The target is a protein-tyrosine-phosphatase from Gammaproteobacteria.

Target sequence: MSVKKILFICMGNICRSPSAEAVFTQLLKSKGEDQFYYVDSAGTLSYHAGSKPDRRSMLAAAKRGLNMSHLRARQVVSEDYEKFDWLVVMDEDNRDNLIKMFPAQQQDKVVSMMRFAKDSSYDEVPDPYYGKGDGFELVLDLLEQACNGLYEFLTENKVTPL

Starting minibinder sequence: EKVDFKGMSEEEVEKVILKFLKELLKEKMIKKFKGAKNMDQVMQVALKEFAKRYGIEGDEELHIYMFTRTYKVLKKNGLFEEFLKEIKKLQ

The predicted pose of the binder on its target:
């Protein structure tokens, strides 16, 4: 049985994409299915490479029982298109940067995170650093909703085995 | 130089960043960007110079905040394209 390989992508790989990795991994574990997936995250920029997730993201995630303290930021590389089945972006800026960075690669692997959050009024996962309030909690709320839909999408693709 | 960025509004911070980026475009400072070809490379040089000017390297949350604000300023004001144009002249 082949392992499904999912890469979550945001700008810095210190908030939205490591949170998506943590949320989706925990969902898979709760279903006893984490052994059938390879889940990772990366950023379109390398500025934070090697860094832990943002302390505020880690604190918000920890309140929900999600441990991100072992995660380290990295930049997306061309080889990620070959390794992963789906590249899941948080916003259209992420998609635009991937197209500019890797114009020869297969861009139909790139899908928007919020595509999987039916009935959400949000079409993107907002960057929590813009504006006031607790954007880190909003990010986690959106990611929990979207990861449930992503799971359903991935398991529907399994229902046509040959 | 000491500036209390945490006491400033987002608009005030972005004005400081915009003014600083315009200084980097001019004179001897643009040479520091030689060979930069994309947003990531421009930002790495700009933020290094920003940290030297304002001494913010010890404050992780402020550093992340300035990263995000600088990206926004470069993208929304046409400055990134202007940096690439000036950098190309260095060849």
């Amino acid at each position: 049985m082949s392992v499904k390989k999912i890469l979550f992508i945001c700008m810095g790989n210190i908030c939205r994409s490591p949170s998506a990795e943590a949320v989706f991994t925990q969902l898979l574990k709760s279903k006893g299915e984490d052994q059938f997936y390879y889940v990772d995250s990366a950023g379109t920029l390398s500025y934070h490479a090697g860094s832990k997730p943002d302390r505020r993201s880690m604190l918000a995630a920890a309140k929900r029982g999600l441990n991100m303290s072992h995660l380290r930021a990295r930049q997306v590389v061309s080889e990620d298109y070959e390794k992963f089945d789906w590249l899941v972006v948080m916003d259209e800026d992420n998609r635009d940067n991937l197209i500019k960075m890797f114009p020869a690669q297969q861009q139909d692997k790139v899908v928007s995170m919020m595509r999987f959050a039916k009935d959400s009024s949000y079409d993107e996962v907002p960057d929590p650093y813009y504006g006031k309030g607790d954007g880190f909690e909003l990010v986690l709320d959106l990611l929990e909703q979207a990861c449930n839909g992503l799971y359903e999408f991935l398991t529907e693709n399994k229902v046509t085995p040959l | 130089e000491k500036v209390d960025f945490k006491g400033m509004s987002e608009e005030e911070v972005e004005k400081v960043i915009l003014k600083f980026l315009k200084e980097l475009l001019k004179e001897k400072m643009i040479k520091k960007f030689k060979g930069a070809k994309n947003m990531d490379q421009v930002m790495q040089v700009a933020l290094k110079e920003f940290a030297k000017r304002y001494g913010i390297e010890g404050d992780e949350e402020l550093h992340i905040y300035m990263f995000t604000r600088t990206y926004k300023v470069l993208k929304k004001n046409g400055l990134f394209e202007e940096f690439l144009k000036e950098i190309k002249k260095l060849q």

All structures and effects described here were computed by modelling the complex, and none was measured.

The first mutant carried R69M, in binder helix 4, and was predicted to improve binding over the starting design. The arginine had lain against target Y130 and donated a hydrogen bond to the backbone of target Y129. Methionine gave up that bond but stayed on the ring, which suggests that a nonpolar surface served this spot better than a charged group. Elsewhere, binder M39 came into contact with target N97. This mutant became the reference, the best design so far and the base for further substitutions.

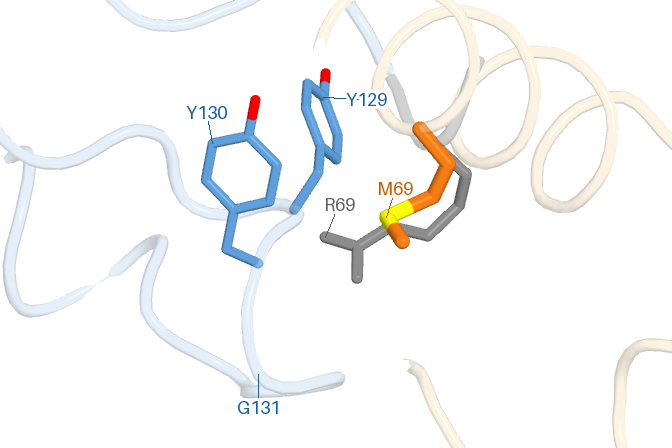
R69M beside target Y129, Y130 and G131, with the old side chain in gray, the new one in orange and target residues in blue. These views use one predicted model apiece and draw its polar contacts as dashes; the text follows the consensus of the predictions, so the two can differ.

Combining M39D, E61Q and M69L left predicted binding about the same. In binder helix 3, D39 traded the contact with target N97 for a salt bridge to target K100, which binder E81 also engaged. Q61 still rested on target R56 but lost the salt bridge to target R55, and L69 took over the packing on target Y130. A gain and a loss in charge pairing may have cancelled. The reference was kept.

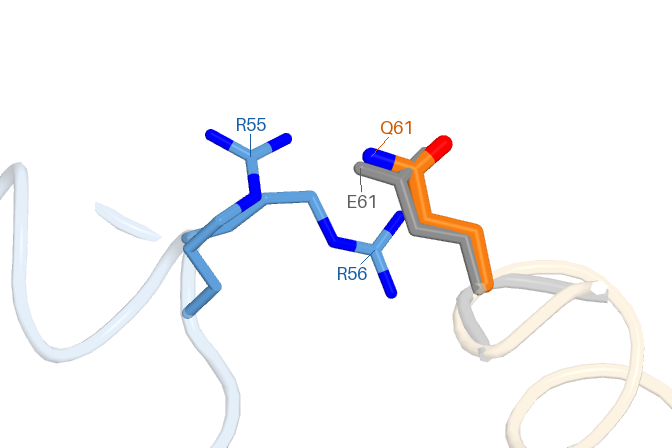
E61Q with target R55 and R56.

The mutant with S9F, I64M and Y71W was strongly disfavored by the calculation. It could not be placed reliably on the target, so only the old contacts offer clues. Binder S9, in a loop, had no steady partner. In helix 4, however, I64 had fitted against target I14, D54 and Y129, while Y71 had packed with target M11 and L45 and hydrogen-bonded to target D93 and N97. Reshaping either helix residue could have spoiled a close fit, and the set was dropped.

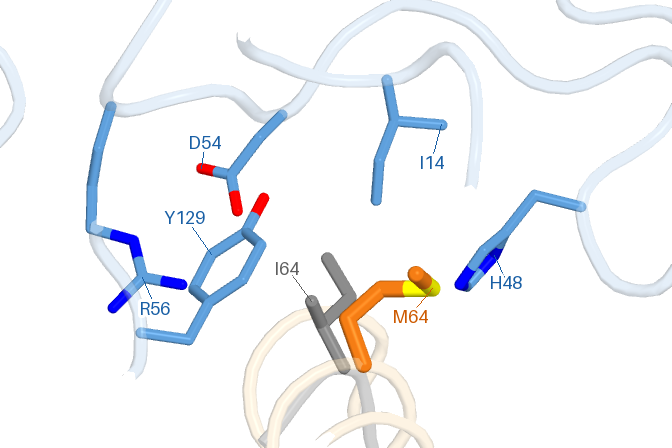
I64M, laid onto the reference pose, with target I14, H48, D54, R56 and Y129.

Together, M39D, L47F and Q91D were predicted to stabilize the complex. Binder D39 and E81 again formed salt bridges with target K100, this time with binder E61 intact. In helix 3, phenylalanine replaced leucine against target Y47, offering that ring an aromatic partner, although binder M43 lost its packing with target L45. The binder's terminal residue 91 made no lasting contact in either form. Charge pairing and ring packing are both plausible sources of the gain, but neither was isolated. All three substitutions entered the reference.

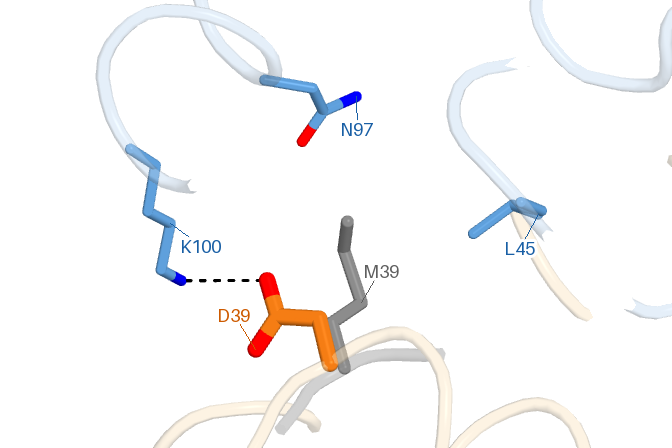
M39D with target L45, N97 and K100.

Predicted binding was far weaker with D40N, E61Q and K75S, which were not retained. No dependable pose emerged. In the reference, binder D40 had hydrogen-bonded to the backbone and side chain of target S46 and to target Q75, while binder E61 and K75 had paired with target R56 and D93, respectively. Each substitution removed a charge. Since E61Q had appeared in a tolerated mutant, suspicion falls more on the other two, or on the combined loss.

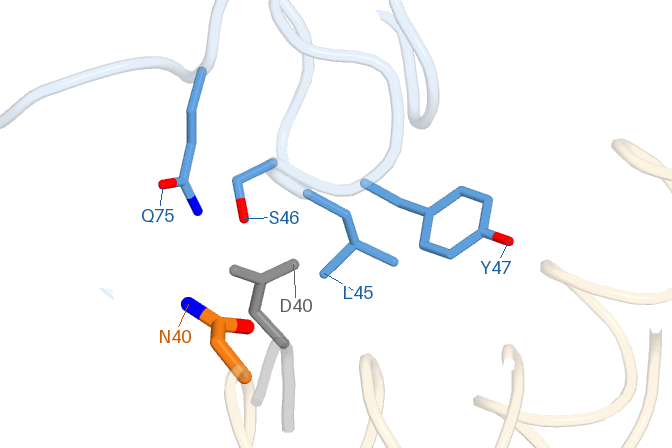
D40N with target L45, S46, Y47 and Q75.

E10K, in binder helix 1, was predicted to be tolerated, with no clear gain. The glutamate's hydrogen bond to the backbone of target G131 gave way to packing of the lysine against target Y130. The position accepted a charge reversal, perhaps because one modest contact replaced another. The reference kept E10.

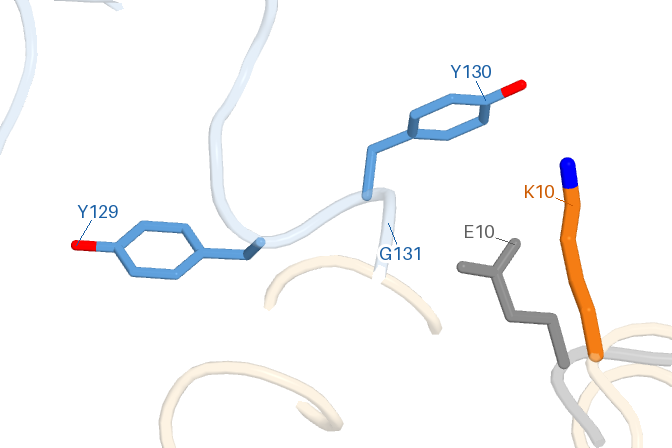
E10K with target Y129, Y130 and G131.

A mutant bearing D40L, F67L and K75R was predicted to be severely damaging to the complex and was set aside. Its binding mode was too uncertain to interpret. Leucine could not supply the side-chain hydrogen bonds of binder D40, and it would probably underfill the space that F67, in binder helix 4, had occupied among target M11, L45, Y47 and H48. K75R preserved the charge facing target D93 and looks the mildest change, though the effects cannot be separated.

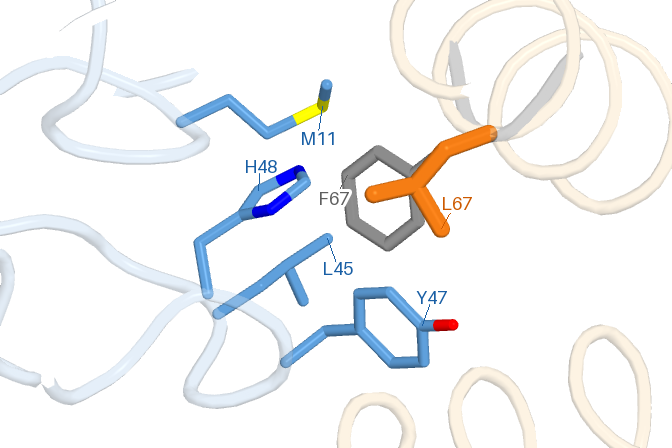
F67L, superimposed on the reference pose, with target M11, L45, Y47 and H48.

The calculation was indifferent to K26S. Neither lysine nor serine in this binder loop held a steady contact with the target, consistent with a position that contributes little to the interface. The reference was unchanged.

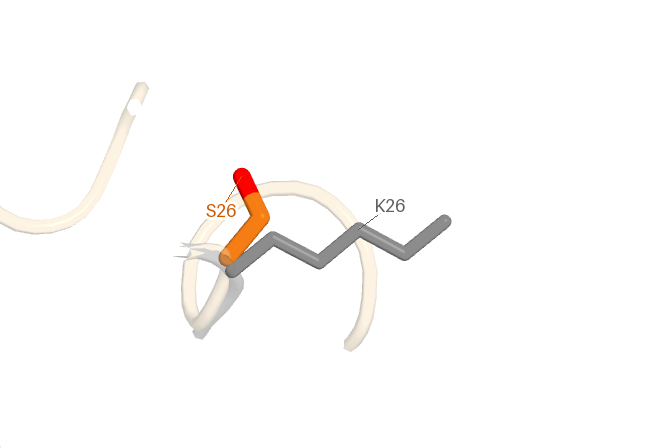
K26S, with no target residue near enough to be drawn.

D39Y, F47V and T68I were predicted to be tolerated as a group, but did not displace the reference. Binder Y39 hydrogen-bonded to target K100, which lost its salt bridges to binder positions 39 and 81. The smaller V47 still reached target Y47, while binder Q44 gained packing on that ring and binder M43 returned to target L45. In helix 4, I68 kept the threonine's contacts with target Y129 and Y130 but not M11. The added contacts along helix 3 may have offset the losses.

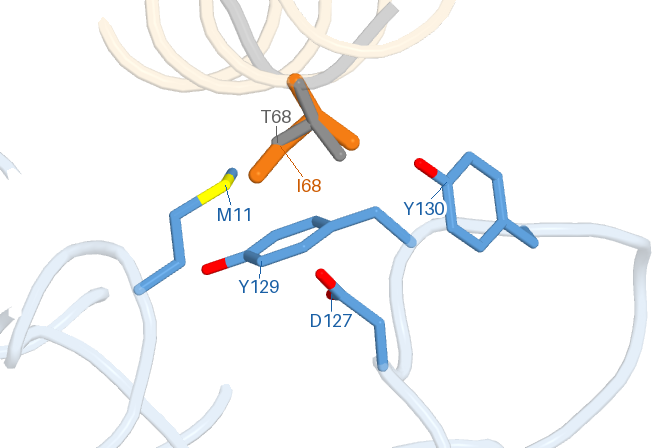
T68I with target M11, D127, Y129 and Y130.

Introducing D40S, F67T and Y71L was predicted to destabilize the complex greatly, and none was adopted. The modelling found no convincing placement for the binder. Both aromatic rings that had covered target M11 and L45 were gone, and serine was probably too short to reproduce the aspartate's bonds to target S46 and Q75. Any of these losses might have been enough.

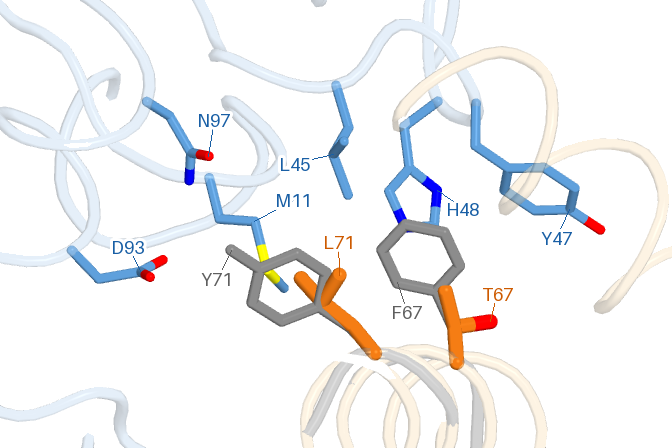
Y71L and F67T, laid onto the reference pose, with target M11, L45, Y47, H48, D93 and N97.

Y71M alone was predicted to impair binding severely, so the tyrosine stayed. Here one substitution sufficed to leave the pose unresolved. Methionine is hydrophobic enough to suit target M11 and L45, but it has neither a rigid ring nor a hydroxyl for target D93 and N97. Nonpolar character by itself was apparently insufficient at this position.

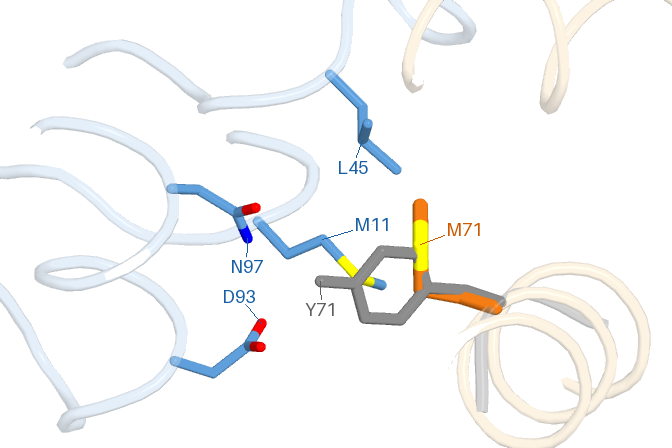
Y71M, overlaid on the reference pose, with target M11, L45, D93 and N97.

The calculation strongly disfavored the combination of E61D, I64L and F67S, and the reference stood. Binder S67 touched only target Y47, giving up the phenylalanine's packing with target M11, L45 and H48. L64 kept target I14 but exchanged Y129 for D54, and D61 formed its salt bridge with target R55 instead of R56. The link between binder E81 and target K100 also disappeared. Loss of the ring at binder position 67 seems the likeliest cause, although it was not tested alone.

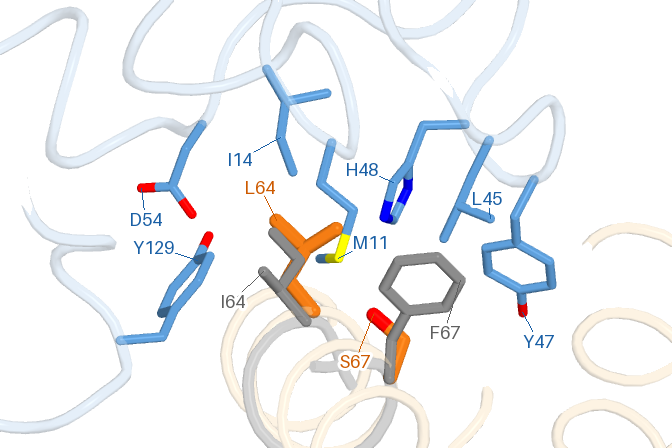
I64L and F67S with target M11, I14, L45, Y47, H48, D54 and Y129.

With Y71F, predicted binding was weaker, and the substitution was rejected. The ring still sat on target M11 and L45, but the hydrogen bonds to target D93 and N97 vanished with the hydroxyl. A new salt bridge from binder K75 to target D96 did not make up the difference. The penalty was smaller than for methionine, suggesting that the ring and the hydroxyl each contributed.

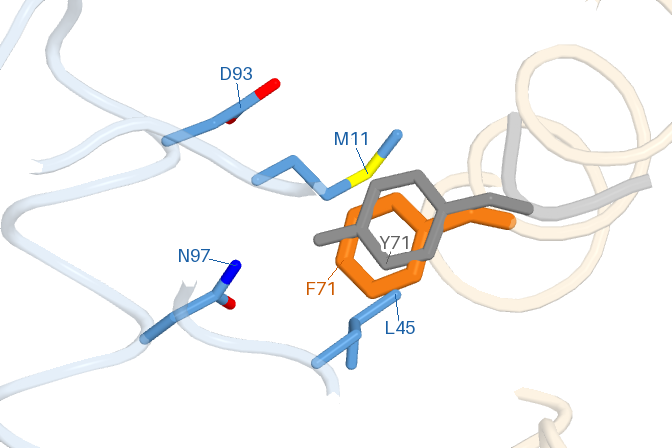
Y71F with target M11, L45, D93 and N97.

Q44T, in binder helix 3, was predicted to be advantageous and was carried into the reference. Glutamine had hydrogen-bonded to target S46, whereas the shorter threonine only grazed target S46 and Y47. The contacts do not explain the improvement, though the glutamine's hydrogen bond was evidently dispensable.

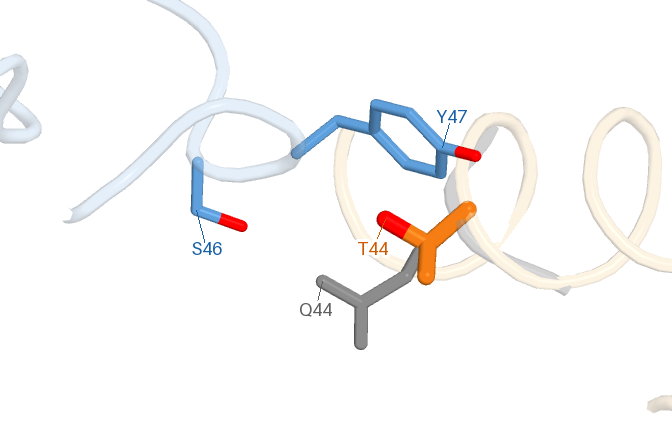
Q44T with target S46 and Y47.

The Y71Q mutant showed far weaker predicted binding and was discarded. It had no trustworthy pose. Glutamine could in principle hydrogen-bond to target D93 or N97, but it lacks the flat aromatic face that tyrosine had presented to target M11 and L45. Polarity without the ring appeared no more useful than the flexible nonpolar chain of methionine.

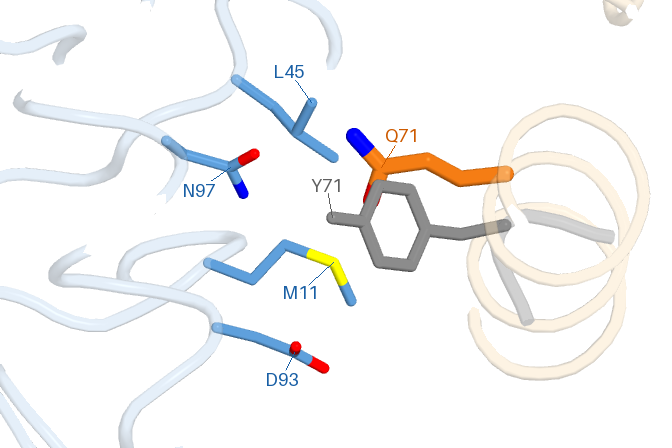
Y71Q with target M11, L45, D93 and N97.

M43V, T68F and K75Y were jointly predicted to impair binding and were not carried forward. Binder V43 packed more fully on target L45, and F68 added contacts with target M11, I14 and H48, plus a backbone hydrogen bond to target Y130. However, binder F67 lost touch with target M11, and Y75 merely brushed target D93 and D96, where lysine had formed a salt bridge to D93. The lost charge pair or competition between the neighboring rings may have outweighed the extra packing.

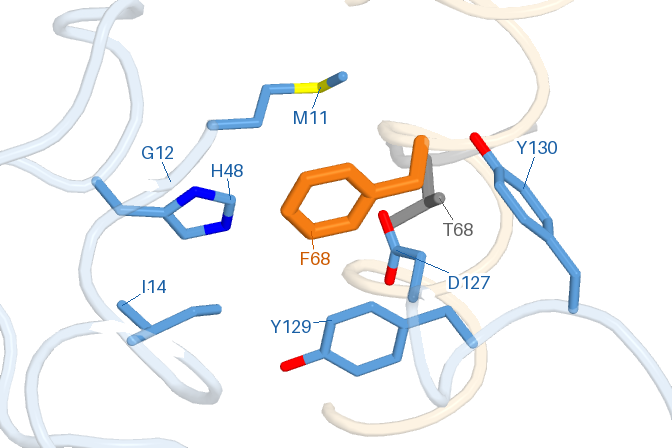
T68F with target M11, G12, I14, H48, D127, Y129 and Y130.

The best design overall was the reference established by Q44T, which also carried M39D, L47F, R69M and Q91D. Its interface was modelled with confidence, and its predicted binding was far stronger than that of the start.

Final sequence: EKVDFKGMSEEEVEKVILKFLKELLKEKMIKKFKGAKNDDQVMTVAFKEFAKRYGIEGDEELHIYMFTMTYKVLKKNGLFEEFLKEIKKLD

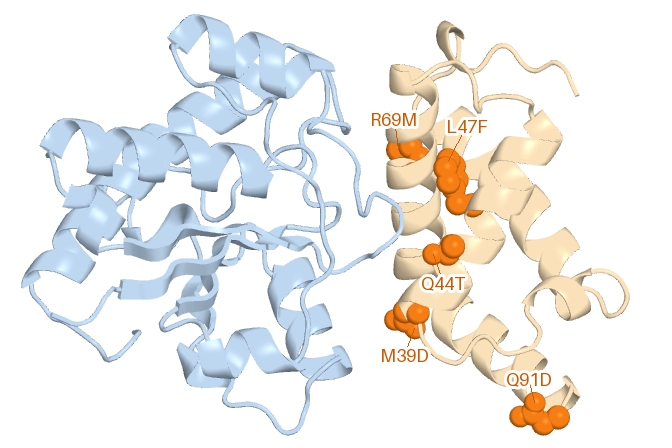
The final complex, with the target in pale blue, the binder in pale orange and side chains that differ from the start as orange spheres.

Against this target, the predictions most clearly favor tyrosine at binder position 71, with its ring on target M11 and L45 and its hydroxyl reaching target D93 and N97. They also favor keeping binder F67 among target M11, L45, Y47 and H48, binder I64 against target I14 and Y129, binder D40 at target S46 and Q75, and binder K75 opposite target D93. Every mutant that altered one of these four was disfavored, but always with other substitutions present, so their individual importance is less certain.

Around this core, the calculations favor a nonpolar residue such as methionine at binder position 69, against target Y130, and threonine over glutamine at position 44. Binder D39 near target K100 and binder F47 on target Y47 belonged to a favored combination, although both positions accepted alternatives, as did binder positions 10, 26 and, in one combination, 61. The changes to avoid are replacing binder Y71, shrinking binder F67, and removing the charges of binder D40 and K75, even when new packing is gained nearby.